# Side-chain substitutions in a minibinder designed against a YdhG-like protein

The target is a YdhG-like domain-containing protein from Actinomycetota.

Target sequence: MAVDSAVADYIAGLPDGRREIVRAVHERIRVEVPELEVRMWTRFIGYGHYHYRYASGREGDWFPVGLTNNKQYVSLYICAADQEGYLAEANAERLGRVSVGKSCIRFRRLDDLDIDVAGELVRRAAHLVAAGRFAM

Starting binder sequence: NEEGLSPEELALLREFRSLKRRMQEIIDRFKSGEGEYEEPDEFMFLYVRARRAFGADNVEFNRLFNEFFDILETQ

All structures and binding outcomes described here come from computation, and none is an experimental measurement.

Variant 1. The binder receives Tyr47→His in helix 2 and Phe69→Arg in helix 3. The starting design, which serves as the running best, cannot be placed reliably on the target, so neither aromatic residue has known contacts. The variant is predicted to bind worse. Its placement is also uncertain, leaving no contacts to explain the decline.

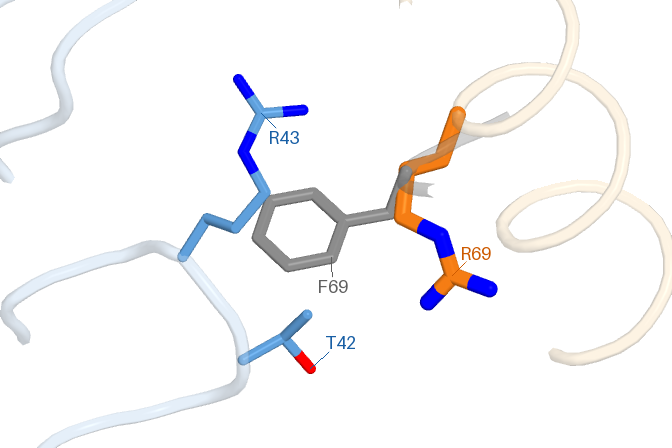
Binder Phe69→Arg is shown with target Thr42 and Arg43; in the close-ups, the old side chain is gray, the new one orange and the target's residues blue. Dashes in these pictures mark polar contacts in a single prediction; only those that persist from model to model count as bonds in the text.

Variant 2. Met44→Leu in binder helix 2 is paired with Leu72→Phe in helix 3, at positions with no established partners. The calculation disfavors the pair. Both substitutions keep a hydrophobic side chain while changing its shape, but without a dependable model of the complex their fit cannot be judged.

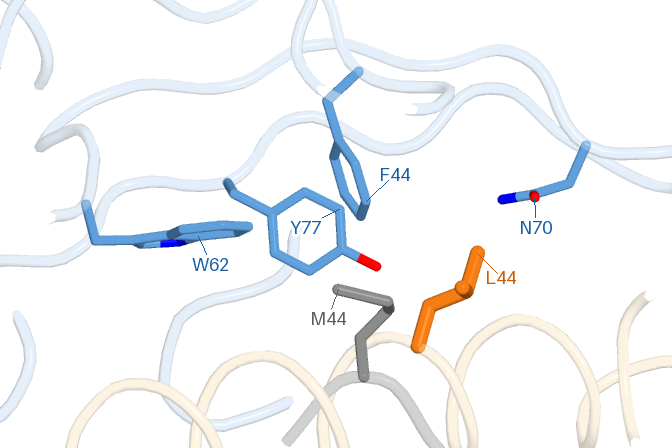
Binder Met44→Leu is shown with target Phe44, Trp62, Asn70 and Tyr77.

Variant 3. Gly55→Ala adds a methyl group to a binder loop, and Phe69→Gln replaces a ring in helix 3 with an amide. Neither original residue has assignable contacts. By the model, this variant is less likely to bind. It finds no definite position on the target, and the cause of the loss is unresolved.

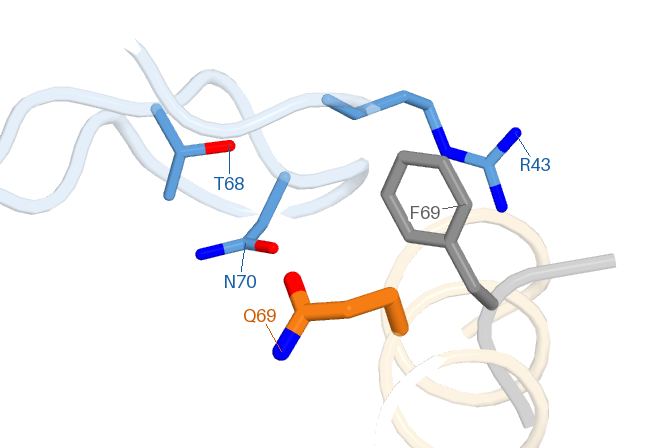
Binder Phe69→Gln appears alongside target Arg43, Thr68 and Asn70.

Variant 4. Two bulky side chains enter the binder through Gly55→Arg in the loop and Glu73→Trp in helix 3, replacing residues whose partners are unknown. Predicted binding is worse, and the arrangement of the complex stays in doubt. Glycine permits backbone angles that other residues resist, so its loss might strain the loop, although the tryptophan could equally be responsible.

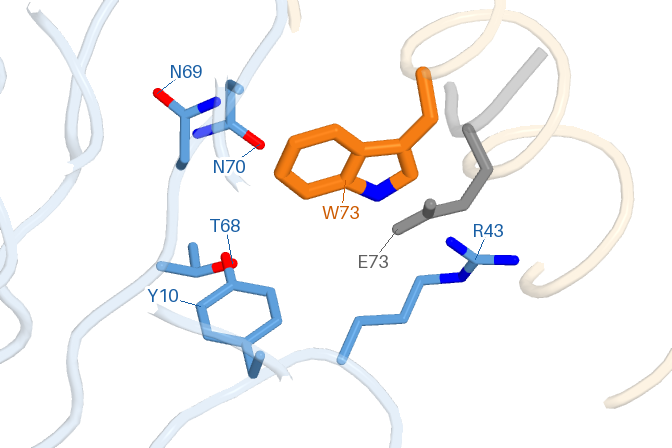
Binder Glu73→Trp is drawn with target Tyr10, Arg43, Thr68, Asn69 and Asn70.

Variant 5. Binder helix 2 takes Pro40→Arg and Val48→Thr, where no contacts can be specified for the proline or the valine. The result is disfavored by the calculation. The helix gains a positive charge and a hydroxyl group, but the docking is too uncertain to show what either meets.

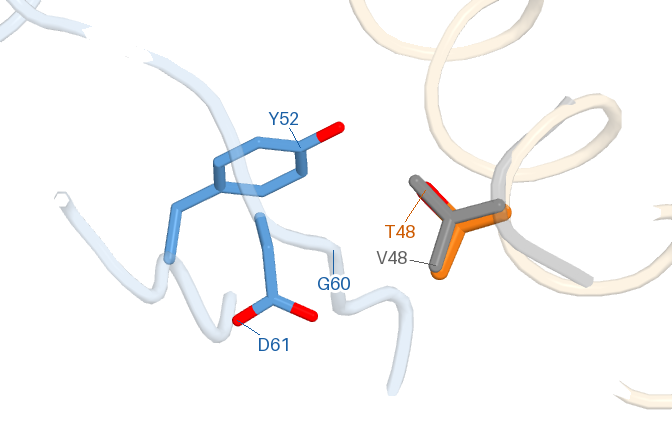
Binder Val48→Thr is shown with target Tyr52, Gly60 and Asp61, with the old binder laid onto the new pose.

Variant 6. Phe54→Leu shrinks a hydrophobic residue in binder helix 2, while Asp57→Ala removes a charge from the following loop. Neither position has a known target partner. The model rates the variant less likely to bind. No trustworthy interface emerges, so an effect on the binder's own fold cannot be told from an effect on target contact.

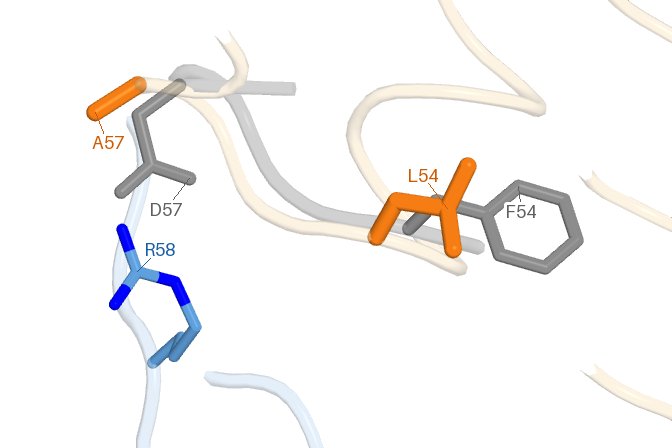
Binder Phe54→Leu and Asp57→Ala are shown with target Arg58.

Variant 7. Met44→Asp and Leu72→Lys put charges into binder helices 2 and 3, in place of hydrophobic residues with undetermined contacts. This design is predicted to bind worse than the running best. Charged groups are costly to bury, which may contribute, but the model does not locate them with any certainty.

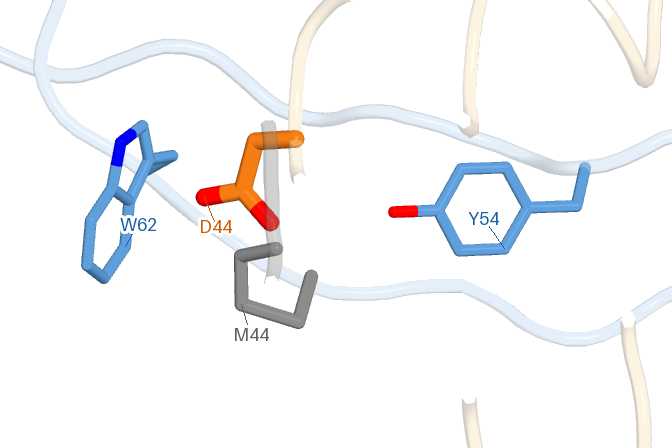
Binder Met44→Asp is shown with target Tyr54 and Trp62, with the old binder superimposed on the new pose.

Variant 8. The binder's Glu39→Leu in helix 2 accompanies Phe69→Met in helix 3; what the original residues touch is unknown. The calculation disfavors this combination. No reliable binding geometry appears, and the decline cannot be assigned to either substitution alone.

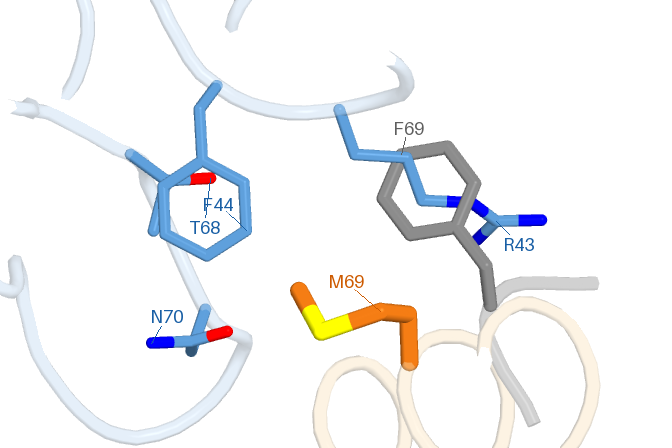
Binder Phe69→Met is drawn with target Arg43, Phe44, Thr68 and Asn70.

Variant 9. Tyr37→Leu and Arg52→Ile place aliphatic side chains toward opposite ends of binder helix 2, at sites without defined contacts. Predicted binding is about unchanged, and the starting design remains the running best. The added aliphatic surface does not settle the binder on the target.

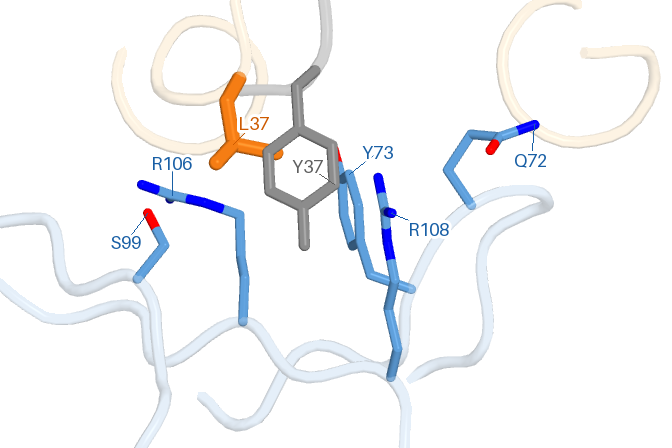
Binder Tyr37→Leu appears with target Gln72, Tyr73, Ser99, Arg106 and Arg108.

Variant 10. Glu39→Ile in binder helix 2 and Gly55→Val in the loop introduce β-branched residues where no partners have been identified. The variant is less likely to bind, by the model, and its position remains undefined. Every replacement of Gly55 so far accompanies a decline, consistent with a loop that needs glycine, but each comes with a second substitution.

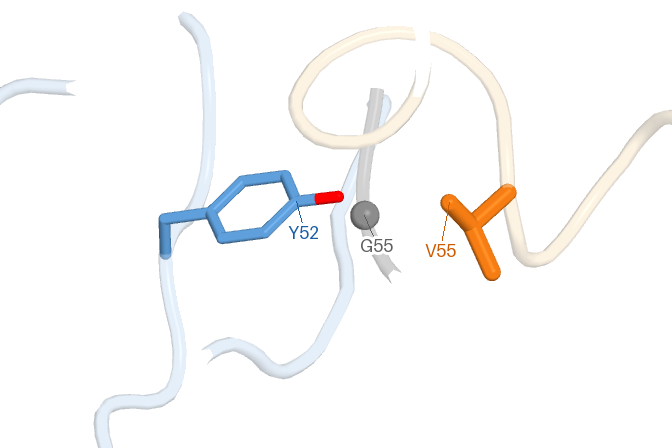
Binder Gly55→Val is shown with target Tyr52, with the old binder laid onto the new pose.

Variant 11. Pro40→Glu and Arg52→Phe both alter binder helix 2, where neither the proline nor the arginine has dependable contacts. The variant is predicted to bind far better and becomes the running best, carrying both substitutions forward. The complex now has a well-defined arrangement. Binder Glu40 hydrogen-bonds to target Tyr73, Ser75 and Tyr77 and rests against the Tyr73 ring. Binder Phe52 packs against target Tyr52 and Tyr54, with a backbone hydrogen bond to the latter. A carboxylate is a good acceptor for hydroxyl groups, and a phenyl ring complements a pair of tyrosines, so the two residues plausibly anchor opposite ends of the helix. Their separate contributions are unknown.

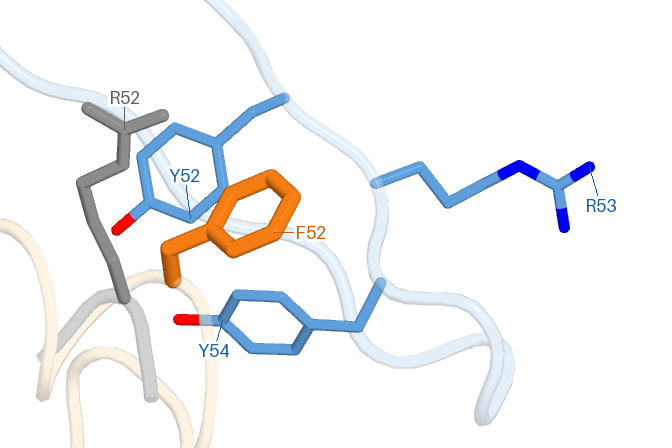
Binder Arg52→Phe is shown with target Tyr52, Arg53 and Tyr54.

Variant 12. Tyr37→Phe and Asp41→Ser are made in binder helix 2. In the running best, Tyr37 lies against target Tyr73 and Arg106. Asp41 forms a salt bridge with target Arg106, touches Gly101 and hydrogen-bonds to the backbone of Lys102, Ser103 and Cys104. The calculation disfavors the variant. Binder Phe37 keeps target Arg106 but exchanges Tyr73 for Ser99, Val100 and Gly101, while binder Ser41 only touches target Gly101 and hydrogen-bonds to its backbone. Binder Phe52 gains contact with target Trp62. A short, neutral serine cannot reproduce the aspartate's charge pairing, which is a likely cost, though the missing tyrosine hydroxyl may also matter.

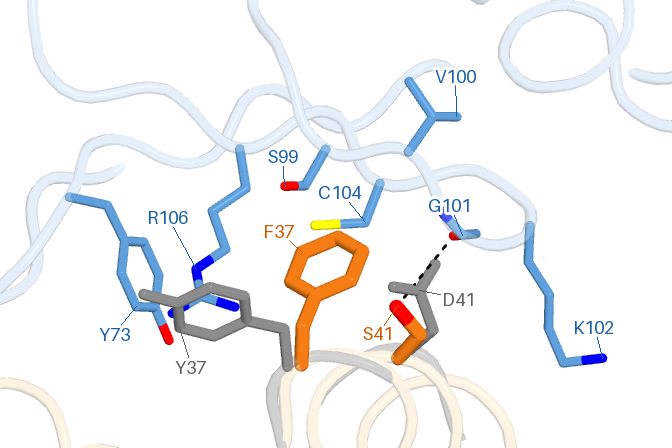
Binder Asp41→Ser and Tyr37→Phe are shown with target Tyr73, Ser99, Val100, Gly101, Lys102, Cys104 and Arg106.

Variant 13. Phe52→Ile and Phe69→Tyr change a ring in each of binder helices 2 and 3. Phe52 sits against target Tyr52 and Tyr54, and Phe69 against target Arg43 and Phe44. Binding is predicted to be worse. Binder Ile52 still meets both tyrosines but lacks the backbone hydrogen bond to target Tyr54. Binder Tyr69 retains the old packing and adds a hydrogen bond to target Tyr77. Elsewhere, binder Arg51 loses a backbone hydrogen bond to target Tyr52, and binder Glu73 stops packing against target Arg43. The branched isoleucine may seat the end of helix 2 less well than a flat ring, or the added hydroxyl may shift helix 3.

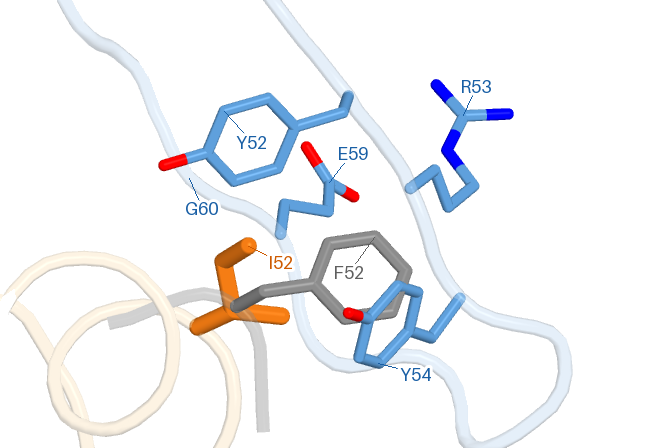
Binder Phe52→Ile is drawn with target Tyr52, Arg53, Tyr54, Glu59 and Gly60.

Variant 14. The binder receives Met44→Ala and Leu72→Phe. Met44, in helix 2, reaches into a hydrophobic cluster of target Phe44, Trp62, Tyr77 and Met136. Leu72, in helix 3, leans on target Asn70 and shares a main-chain hydrogen bond with target Lys71. By the model, the variant is far less likely to bind, and it can no longer be placed reliably. Alanine would leave much of the methionine's space empty, and phenylalanine may be too bulky beside the target loop. Either could contribute; Leu72→Phe is also present in the disfavored variant 2.

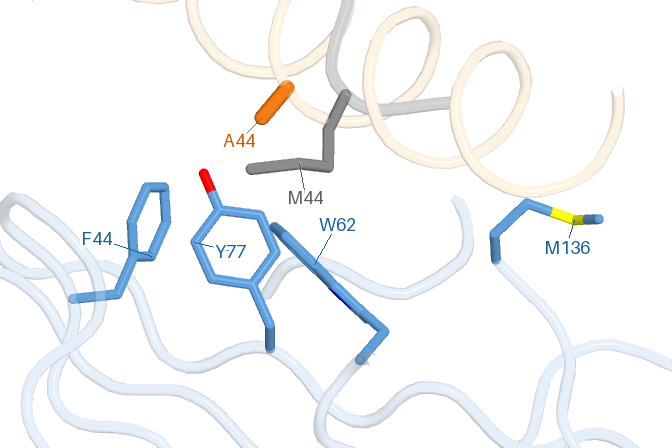
Binder Met44→Ala is shown with target Phe44, Trp62, Tyr77 and Met136.

Variant 15. Phe69→Met and Glu73→Gln lie one turn apart in binder helix 3. Phe69 packs against target Arg43 and Phe44, and Glu73 lies along that same arginine and forms a salt bridge with it. The calculation favors this variant, which becomes the running best with both substitutions retained. Binder Met69 keeps the ring's partners. Binder Gln73 hydrogen-bonds to target Arg43, Thr68 and Asn70 and to the backbone of Asn69, and also packs against Asn70. Binder Asn66 gains a hydrogen bond to target Arg43, and binder Phe52 extends to target Gly60 and Asp61. In exchange, binder Glu40, Asp41 and Met44 lose their links to target Ser75, the Cys104 backbone and Trp62, respectively. An amide can both donate and accept hydrogen bonds, which probably suits this polar patch better than a carboxylate, and the flexible methionine may help it settle. Phe69→Met also appears in the disfavored variant 8, so any benefit it brings seems to depend on context.

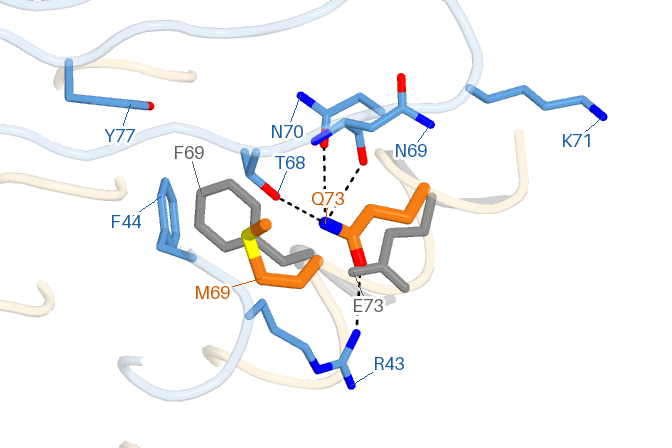
Binder Glu73→Gln and Phe69→Met are shown with target Arg43, Phe44, Thr68, Asn69, Asn70, Lys71 and Tyr77.

Variant 16. Glu15→Asp in binder helix 1 is combined with Phe65→Arg in helix 3. Glu15 has no persistent contact with the target, whereas Phe65 covers target Thr42, Arg43 and Phe44. The variant is predicted to bind far worse. Binder Asp15 likewise has no lasting partner, and binder Arg65 touches only target Thr42. Binder Asn66 loses its hydrogen bond to target Arg43, and binder Gln73 loses those to target Thr68 and the Asn69 backbone. Position 65 is the likelier cause, since it trades aromatic packing for a positive charge near a target arginine. Aspartate's lower helix propensity could add to the loss.

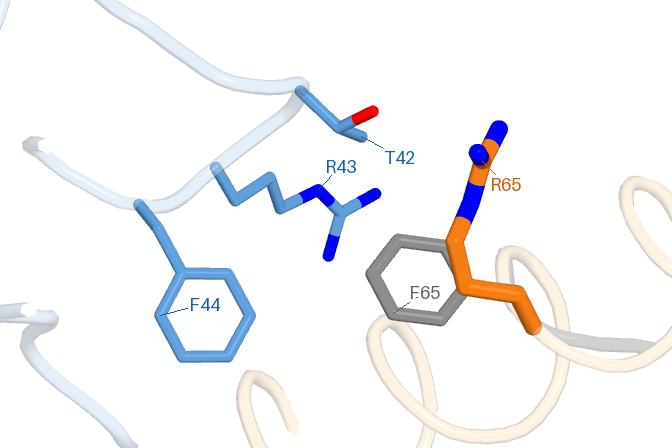
Binder Phe65→Arg appears with target Thr42, Arg43 and Phe44.

Variant 17. Glu40→Arg and Phe52→Glu are introduced into binder helix 2. In the running best, Glu40 packs against and hydrogen-bonds to target Tyr73 and forms a salt bridge with target Arg106. Phe52 contacts target Tyr52, Tyr54, Gly60 and Asp61. The calculation strongly disfavors the variant, and its position on the target becomes uncertain. Like-charge repulsion is plausible at both sites: binder Arg40 would face target Arg106, and binder Glu52 would lie near target Glu59 and Asp61 while giving up the ring's packing.

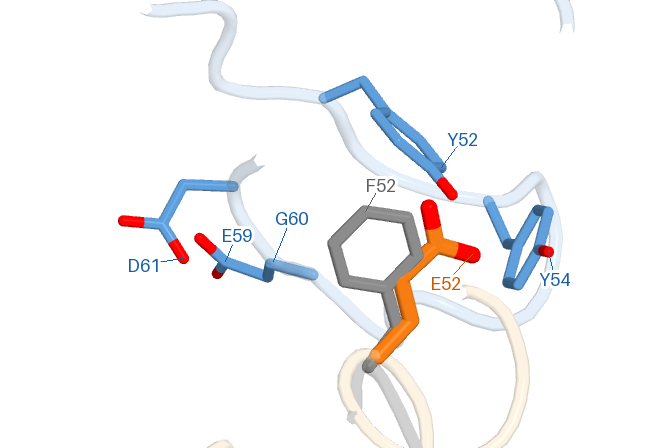
Binder Phe52→Glu is shown with target Tyr52, Tyr54, Glu59, Gly60 and Asp61, with the variant laid onto the earlier design's pose.

Variant 18. Phe52→Asn in binder helix 2 is paired with Thr74→Gln in helix 3. Phe52 spans target Tyr52, Tyr54, Gly60 and Asp61, while Thr74 only grazes target Lys71. The model finds this variant less likely to bind. Binder Gln74 remains just as peripheral. Binder Asn52 touches and hydrogen-bonds to both target tyrosines but no longer reaches Gly60 or Asp61, and binder Arg51 loses its salt bridge with target Asp61. The new hydrogen bonds apparently fail to compensate for the broader nonpolar surface of the ring.

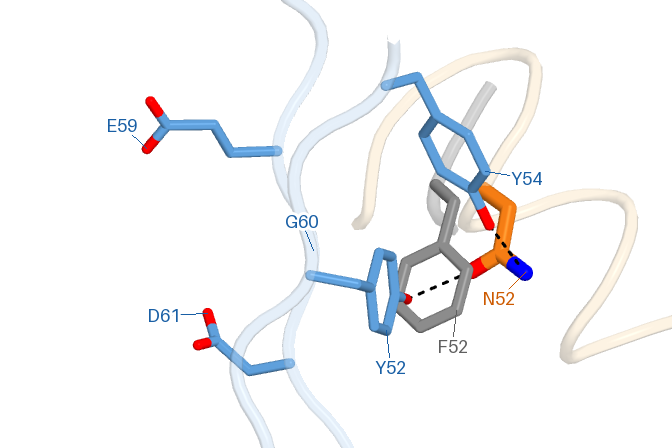
Binder Phe52→Asn is drawn with target Tyr52, Tyr54, Glu59, Gly60 and Asp61.

The best design overall is variant 15, which carries Pro40→Glu, Arg52→Phe, Phe69→Met and Glu73→Gln. It is predicted to bind far better than the starting design, and its interface is modelled with confidence.

Final binder sequence: NEEGLSPEELALLREFRSLKRRMQEIIDRFKSGEGEYEEEDEFMFLYVRARFAFGADNVEFNRLFNEFMDILQTQ

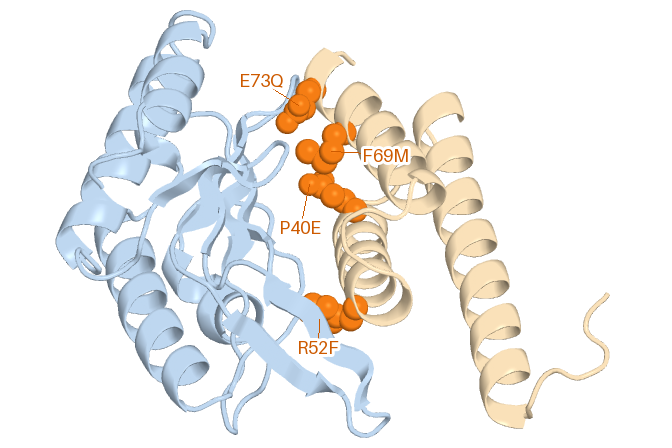
The whole final complex is shown with the target in pale blue, the binder in pale orange and the side chains that differ from the start as orange spheres.

The predictions favor a binder that presents helices 2 and 3, with hydrophobic residues at the center and matched polar groups around them. Because the substitutions come in pairs, preferences at single positions are inferences. Helix 2 begins best with acidic Glu40 and Asp41 facing target Arg106, and with Tyr37 against target Tyr73, Ser99 and Arg106. Its middle needs nonpolar bulk: binder Met44 meets target Phe44 and Tyr77, while binder Phe45, Tyr47 and Val48 together cover target Trp62 and Met136. At its far end, binder Arg51 pairs with target Asp61, and position 52 is best served by phenylalanine against target Tyr52 and Tyr54.

On helix 3, the calculation favors aromatic Phe65 and flexible, nonpolar Met69 over target Arg43 and Phe44, with binder Asn66 and Asp70 engaging the arginine's charged end. Binder Leu72 rests on target Asn70, and an amide at position 73 suits target Arg43, Thr68, Asn69 and Asn70. The predictions argue against positive charge at binder positions 40 and 65, loss of the acid at 41, a small or charged residue at 44, extra bulk at 72, and aliphatic or polar replacements for the ring at 52. Variants that add a hydrogen bond while giving up packing are not favored here.